Biochemist: The target is ribosome-binding factor A from Desulfobacterales: MKSYKRSSRVQSKILSSVADLIKKKVNDPRLEMATVTGVKMSDDLHDAYIYFTVYSTGSDRKRLQDEAMEGFDSASGFIRKLLAKQLGVRYMPKIRFIHDI

The starting design is an 82-residue minibinder: DKEEVKVYIDVFKELIEKIPDEEKKERVLGPLIALMEEENPNIWASIIVTISHLLVKYLGGKVTKEQIEEEAERRLKIVESQ

A model of the two together, with the target as the first chain:
């Protein structure tokens, strides 16, 4: 499988970086149960869609999902800033958080 | 890699049993089951990060993320030497 898509490498790097950042740097308890499950870049590379889910066996899954979305929305600018620094890029795409079913 | 994930699952199972609070233990089981069932390697590391974070927190800092990683690496080296 030869990758002709540089976005595939960027997507993987963003995924691993966000997964780590939300636990180490953001420290928002609403994100405690959140797991980053995917990243997709728009064709023009101006947007990054960051997918997340909450793995719960209980009846509180919906509540935890809603809390995670609030935490991501609250921290989105901070996350974007940290990502830009970690990736060392001059242009950082706008990030959007999407609940992954 | 599948062998590394299997090692992490074993380490996580042992640490989960040490959590004194049953509600918190249950919170870690969800992600652990997901890791055991996940087939996409791109997602394994993300779930491992989630579980490690919860374990560090719920064991009151008696274990660190670095210690979990070191133990998994130690066990993986033993498996690979057989």
């Amino acid at each position: 499988m030869k990758s002709y898509k540089r976005s595939s490498r960027v997507q993987s790097k963003i995924l691993s970086s966000v997964a780590d950042l939300i636990k180490k740097k953001v420290n928002d308890p609403r994100l405690e149960m959140a797991t980053v499950t995917g990243v997709k870049m728009s064709d023009d590379l101006h947007d990054a869609y960051i997918y997340f889910t909450v793995y719960s066996t209980g009846s509180d899954r919906k509540r935890l999902q809603d809390e995670a979305m609030e935490g991501f929305d609250s921290a989105s600018g901070f996350i974007r800033k940290l990502l830009a620094k970690q990736l060392g890029v001059r242009y950082m795409p706008k990030i959007r958080f999407i609940h992954d079913i | 890699d599948k062998e590394e994930v299997k090692v992490y699952i074993d380490v996580f199972k042992e640490l989960i049993e040490k959590i004194p609070d049953e509600e918190k233990k249950e919170r870690v089981l969800g992600p652990l089951i997901a890791l055991m069932e996940e087939e996409n390697p791109n997602i394994w590391a993300s779930i491992i990060v989630t579980i490690s974070h919860l374990l560090v927190k719920y064991l009151g800092g008696k274990v660190t993320k670095e210690q979990i990683e070191e133990e998994a690496e130690r066990r993986l080296k033993i498996v690979e030497s057989q």

Where do they meet?

Structural biologist: Binder helix 3 lies across the target's helical Lys23 and Glu32, loop residues Met33 and Ala34, and the strand from Thr35 to Thr37. Helix 2 meets target Met33 and Tyr55, and helix 4 reaches target Asp20 and Lys24. All the structures and binding effects here are computed, not measured.

Biochemist: How would binding shift if the binder took on R27Y/I43Q?

Structural biologist: It would likely weaken greatly. Binder Arg27 only grazes target Glu32 and Met33, while Ile43 rests against target Thr37. Polar glutamine may spoil that packing, but the variant has no reliable placement, so either change could be responsible.

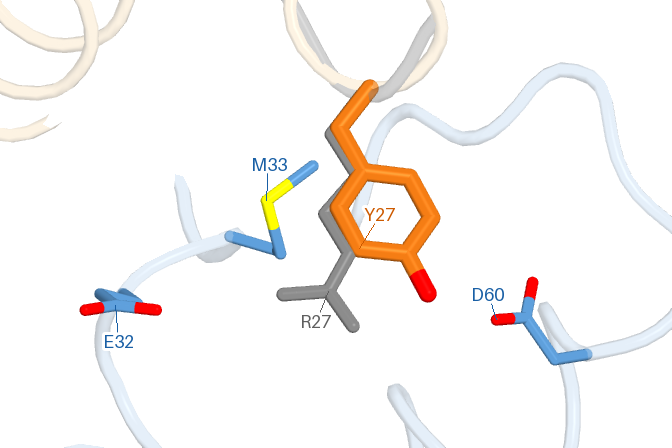
R27Y is shown with the old side chain gray, the new one orange, and target Glu32, Met33 and Asp60 blue. Dashes in these pictures mark polar contacts in a single prediction; the text goes by what most predictions agree on, which may be fewer bonds.

Biochemist: Does P31V/E38L enhance binding?

Structural biologist: No, predicted binding falls sharply, with no convincing complex. Binder Pro31 in helix 2 sits against target Met33 and Tyr55, and the binder's loop residue Glu38 just brushes that tyrosine. Proline's compact ring may fit there better than branched valine.

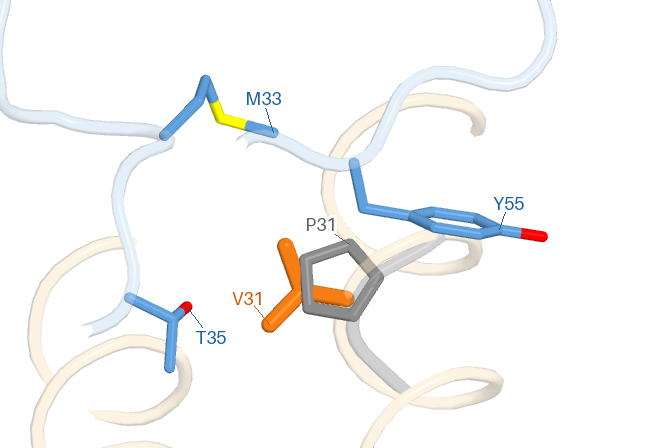
P31V is shown with target Met33, Thr35 and Tyr55.

Biochemist: Would R27I/I43R bind better or worse than the running best?

Structural biologist: Far worse, by prediction, so the starting design stays. Its docking is uncertain. Arginine puts a charge where binder Ile43 offers target Thr37 a nonpolar surface, though losing binder Arg27 could also matter.

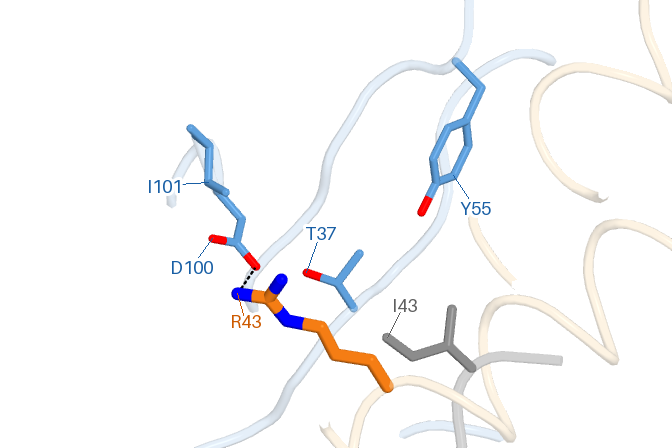
I43R is shown with target Thr37, Tyr55, Asp100 and Ile101.

Biochemist: What would N42H/H53W do to binding?

Structural biologist: It would probably strengthen it, and this becomes the running best. In helix 3, Asn42 hardly reaches target Leu15, whereas His42 lies against target Ser8 and Gln11, hydrogen-bonding to the latter. Binder Trp53 keeps histidine's contact with target Lys23, adds Lys24 and hydrogen-bonds to Asp20. Its broad ring plausibly suits the lysines' hydrocarbon stems, but neither change can take sole credit.

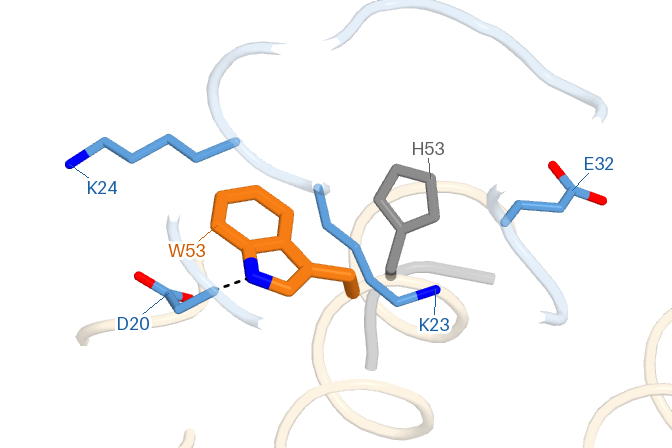
H53W is shown with target Asp20, Lys23, Lys24 and Glu32.

Biochemist: Does H42F/V49T improve on that?

Structural biologist: No, predicted binding is about the same, and neither change is kept. Binder Phe42 touches target Ser12 instead of Ser8 and Gln11, giving up the hydrogen bond. Binder Thr49, shaped much like valine, retains target Ala19 and Asp20 but loses Ser16.

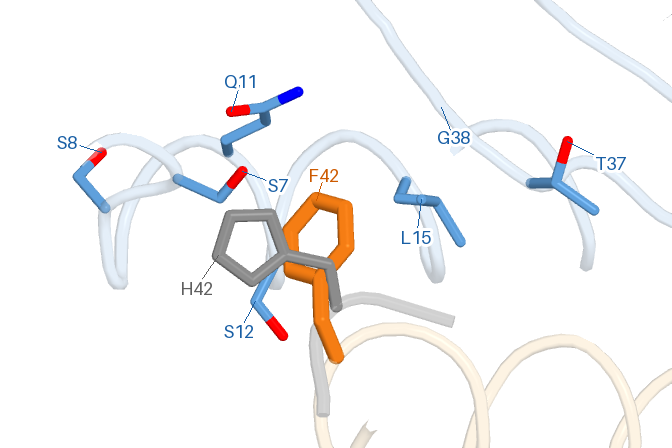
H42F is shown with target Ser8, Gln11 and Ser12.

Biochemist: Would K24R/E38Q bind better or worse?

Structural biologist: Better in the prediction, and both changes carry forward. Binder position 24 in helix 2 has no lasting target contact either way, and Gln38 skims target Tyr55 just as glutamate does. The contacts don't explain the gain.

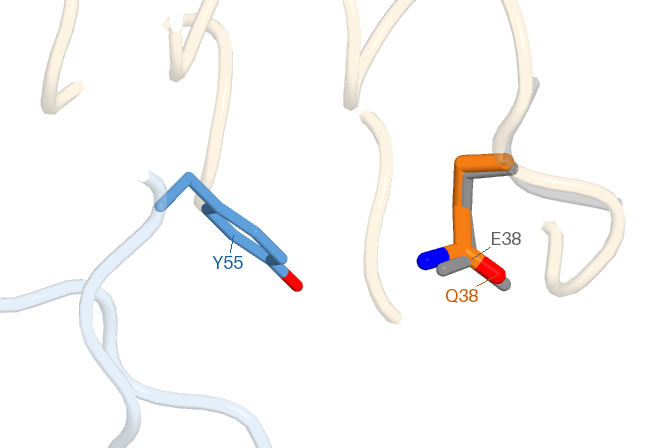
E38Q is shown with target Tyr55.

Biochemist: How would binding respond to A34S/T50N?

Structural biologist: It would likely drop steeply. Binder Ala34 in helix 2 nestles against target Tyr55, and Thr50 in helix 3 hydrogen-bonds to target Thr35 and the target's Ala34 backbone. The variant finds no dependable fit; perhaps serine is too polar, or asparagine has unsuitable geometry for those bonds.

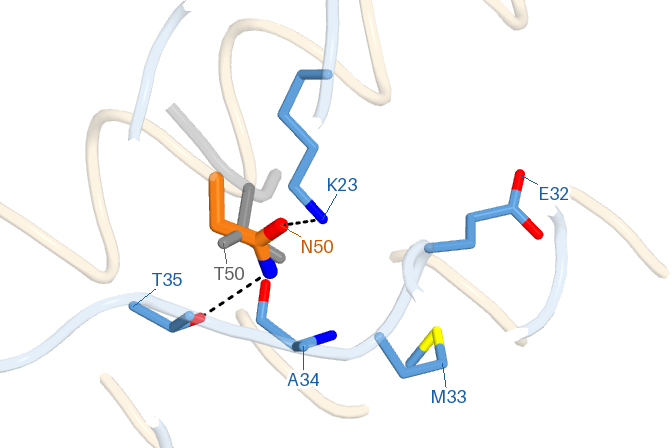
T50N is shown with target Met33, Ala34 and Thr35.

Biochemist: Does P31Y/H42Q strengthen binding?

Structural biologist: No, computed binding is much weaker. Binder Tyr31 keeps proline's contacts with target Met33 and Tyr55 and adds hydrogen bonds to their backbones and to Thr35. Binder Gln42 still meets target Ser8 and Gln11. However, binder Thr50 loses its bond to target Ala34, suggesting that the added bulk disturbs a neighbouring fit.

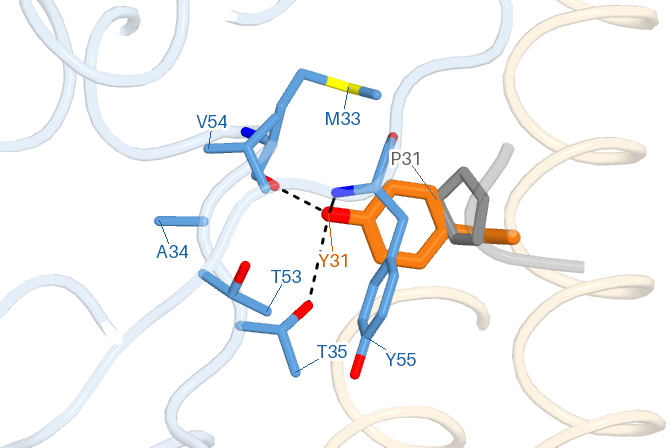
P31Y is shown with target Met33, Ala34, Thr35 and Tyr55.

Biochemist: Would P31Y/T50V fare better or worse than the running best?

Structural biologist: Far worse, with no trustworthy predicted arrangement. Valine lacks the hydroxyl that binder Thr50 offers target Ala34 and Thr35. Tyrosine again replaces the binder's compact Pro31, so the hydroxyl's role isn't isolated.

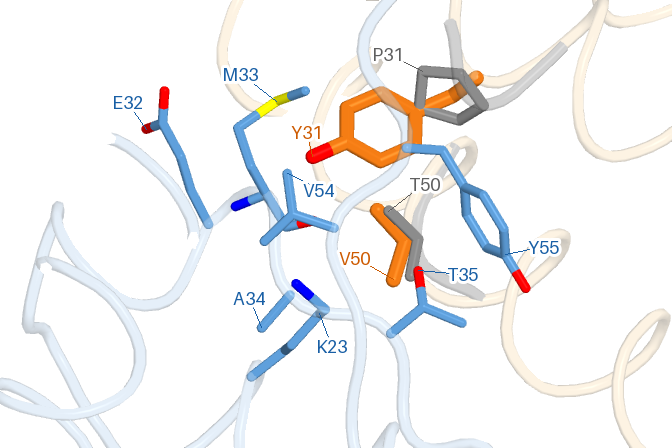
P31Y/T50V is laid onto the earlier design's pose, with target Met33, Ala34, Thr35 and Tyr55.

Biochemist: How would A45S/K65E shift binding?

Structural biologist: It would probably weaken a great deal. In helix 4, Lys65 forms a salt bridge with target Asp20, while Glu65 pairs with target Lys24 instead. In helix 3, Ser45 loses alanine's faint contact with target Ser12 and Ser16. Binder His42 also stops packing against target Ser8 and Gln11, so the new bridge may accompany a poorer overall fit.

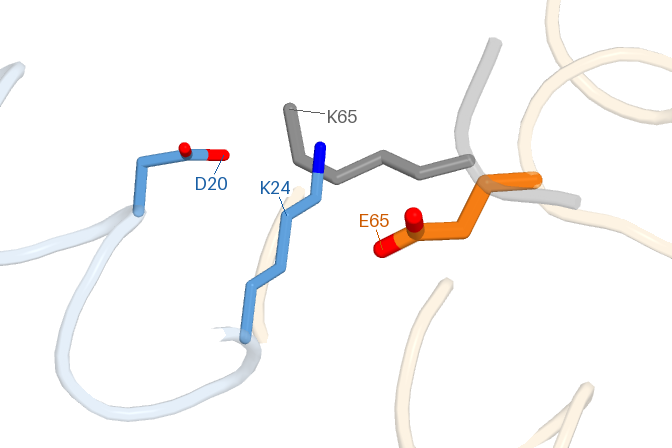
K65E is shown with target Asp20 and Lys24.

Biochemist: Does W44Q/E80R enhance binding?

Structural biologist: Yes, it is predicted to, and it becomes the running best. Neither position 44 in helix 3 nor 80 in helix 4 holds a target contact, before or after. Binder His42 gains packing and a hydrogen bond with target Ser12, so the benefit may be indirect.

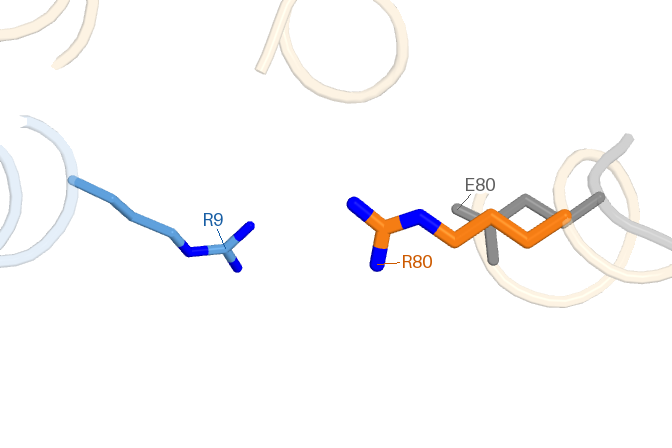
E80R is shown with target Arg9.

Biochemist: Would E23K/A34G bind better or worse?

Structural biologist: Neither; it is predicted to be about level, and isn't kept. Binder position 23 in helix 2 makes no steady contact with either side chain. Gly34 lacks alanine's methyl and only grazes target Tyr55, a loss apparently tolerated here.

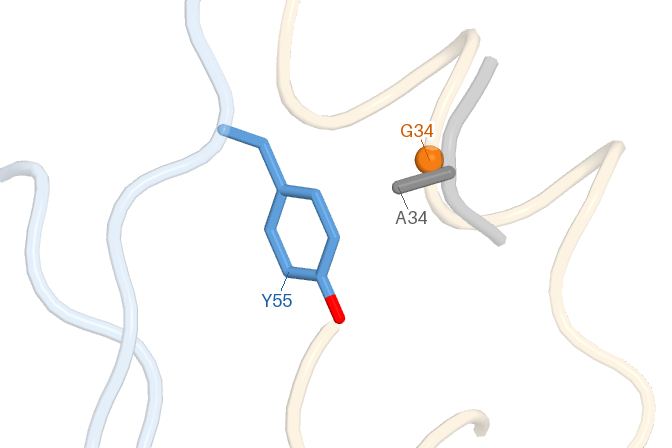
A34G is shown with target Tyr55.

Biochemist: What would happen with A34G/Q67E?

Structural biologist: Binding would likely be far weaker, with no clear docking. The methyl against target Tyr55 goes again, while Gln67 in helix 4 has no persistent contact to lose. Since glycine is tolerated in the previous round, the accompanying change seems to matter, but the contacts don't say why.

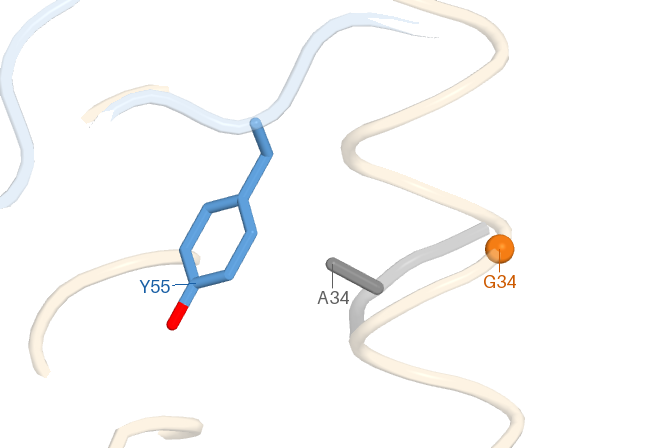
A34G is laid onto the earlier design's pose, with target Tyr55.

Biochemist: Does R27L/K57M improve binding?

Structural biologist: No, modelled binding drops heavily, and the placement becomes uncertain. In the running best, Arg27 in helix 2 and Lys57 in helix 3 both form salt bridges with target Glu32, and the arginine also leans on target Met33. Two nonpolar replacements plausibly leave that glutamate without its charged partners.

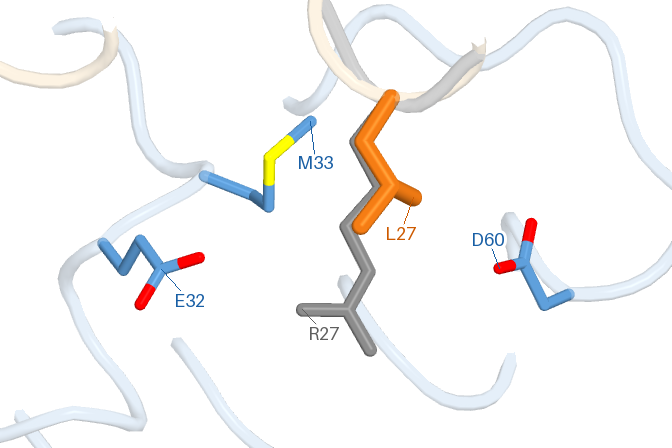
R27L is laid onto the earlier design's pose, with target Glu32, Met33 and Asp60.

Biochemist: Would P31D/I43P come out better or worse?

Structural biologist: Much worse, with no credible complex predicted. Aspartate brings charge to where binder Pro31 meets target Met33 and Tyr55. Proline replaces the isoleucine against target Thr37 and might distort helix 3. Either could account for the loss.

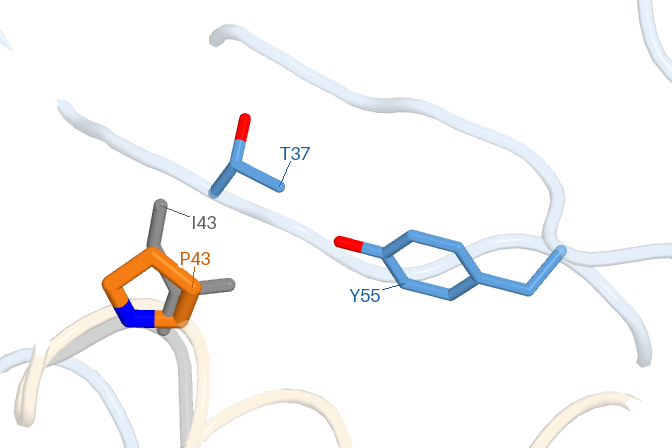
I43P is laid onto the earlier design's pose, with target Thr37 and Tyr55.

Biochemist: How would binding move with E4D/Y58Q?

Structural biologist: Probably very little, so the running best stays. Glu4 in helix 1 forms a salt bridge with target Arg9, and Tyr58 in helix 3 touches and hydrogen-bonds to target Glu32. Neither replacement holds these contacts, which suggests they are dispensable.

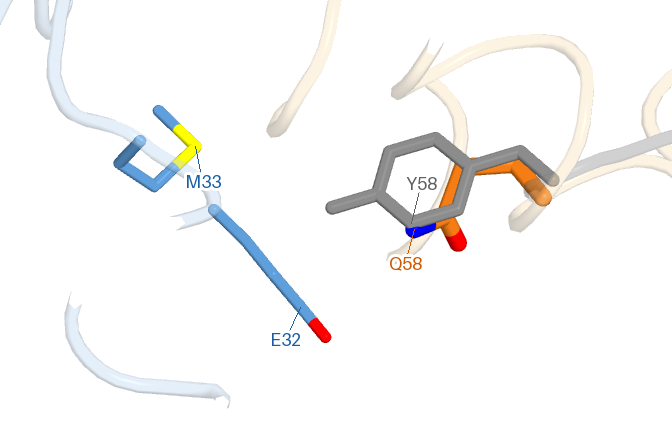
Y58Q is shown with target Glu32 and Met33.

Biochemist: Does E4D/Y58R enhance binding?

Structural biologist: No, expected binding is greatly reduced. Only binder position 58 differs from the previous variant, which points to arginine. A positive charge near target Glu32 looks attractive, but might crowd binder Arg27 and Lys57. Without a reliable structure, that remains a guess.

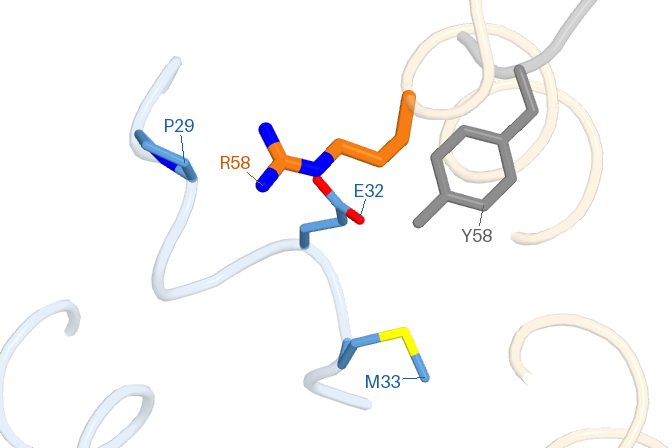
Y58R is laid onto the earlier design's pose, with target Pro29, Glu32 and Met33.

Biochemist: Would A45L/S46I bind better or worse?

Structural biologist: Far worse, and the prediction settles on no clear fit. In helix 3, Ala45 sits against target Ser12, while Ser46 touches target Leu15 and hydrogen-bonds to the target's Val36 backbone. Larger side chains probably lack room, and isoleucine has no hydroxyl for that bond.

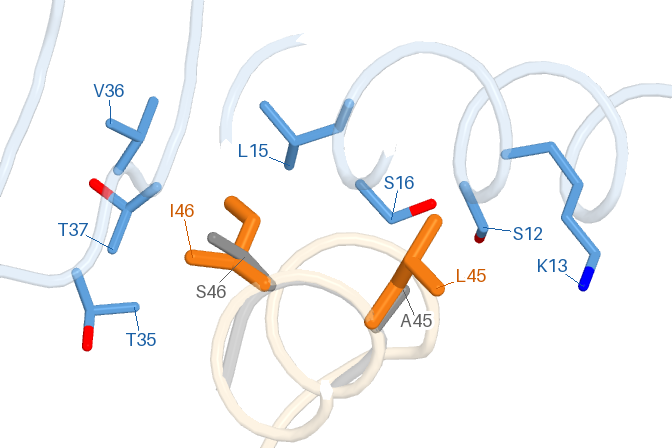
A45L/S46I is laid onto the earlier design's pose, with target Ser12, Leu15 and Val36.

Biochemist: How would R27Q/S46M affect binding?

Structural biologist: It would likely weaken severely, with no dependable placement. Glutamine cannot reproduce binder Arg27's salt bridge to target Glu32, and methionine puts bulk where binder Ser46 bonds to target Val36. Both may contribute.

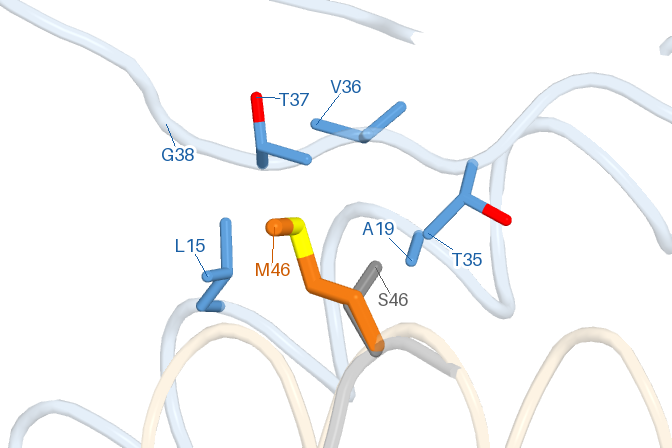
S46M is laid onto the earlier design's pose, with target Leu15, Ala19 and Val36.

Biochemist: Which design is best overall?

Structural biologist: The one carrying K24R/E38Q/N42H/W44Q/H53W/E80R, predicted to bind far better than the start: DKEEVKVYIDVFKELIEKIPDEERKERVLGPLIALMEQENPHIQASIIVTISWLLVKYLGGKVTKEQIEEEAERRLKIVRSQ

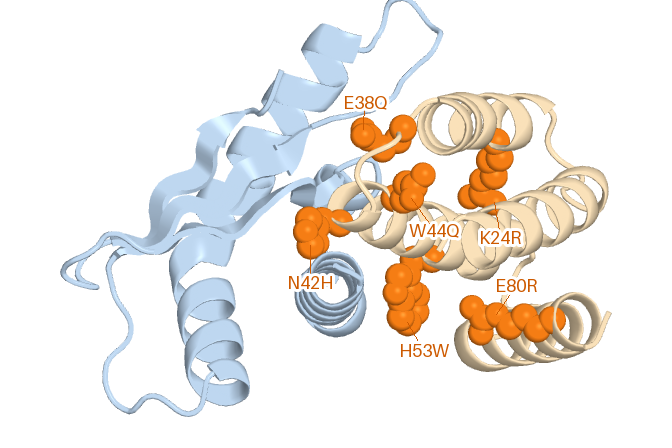
The final complex is shown with the target pale blue, the binder pale orange, and side chains that differ from the start as orange spheres.

Biochemist: So what does this target want from a binder?

Structural biologist: The predictions favor a closely fitting helix 3, with small Ala45 against target Ser12 and the short hydroxyl side chains of Ser46 and Thr50 bonding to the target's Ala34 to Val36 stretch. Binder His42 by target Ser8, Gln11 and Ser12 is favored together with Trp53 across target Asp20, Lys23 and Lys24.

They also favor nonpolar packing from binder Pro31, Ala34, Ile43, Ile47 and Leu54 around target Met33, Thr37 and Tyr55, and a valine-sized residue at 49 against target Ala19. Positive binder residues at 27 and 57 pair with target Glu32, and one at 65 with target Asp20. The contacts from binder positions 4 and 58 appear optional.

In the binder, the predictions argue against bulk at 45 and 46, replacing Pro31, Ile43 or Thr50, removing those positive charges, and arginine at 58. Because the changes come in pairs, most of these preferences are inferred rather than isolated.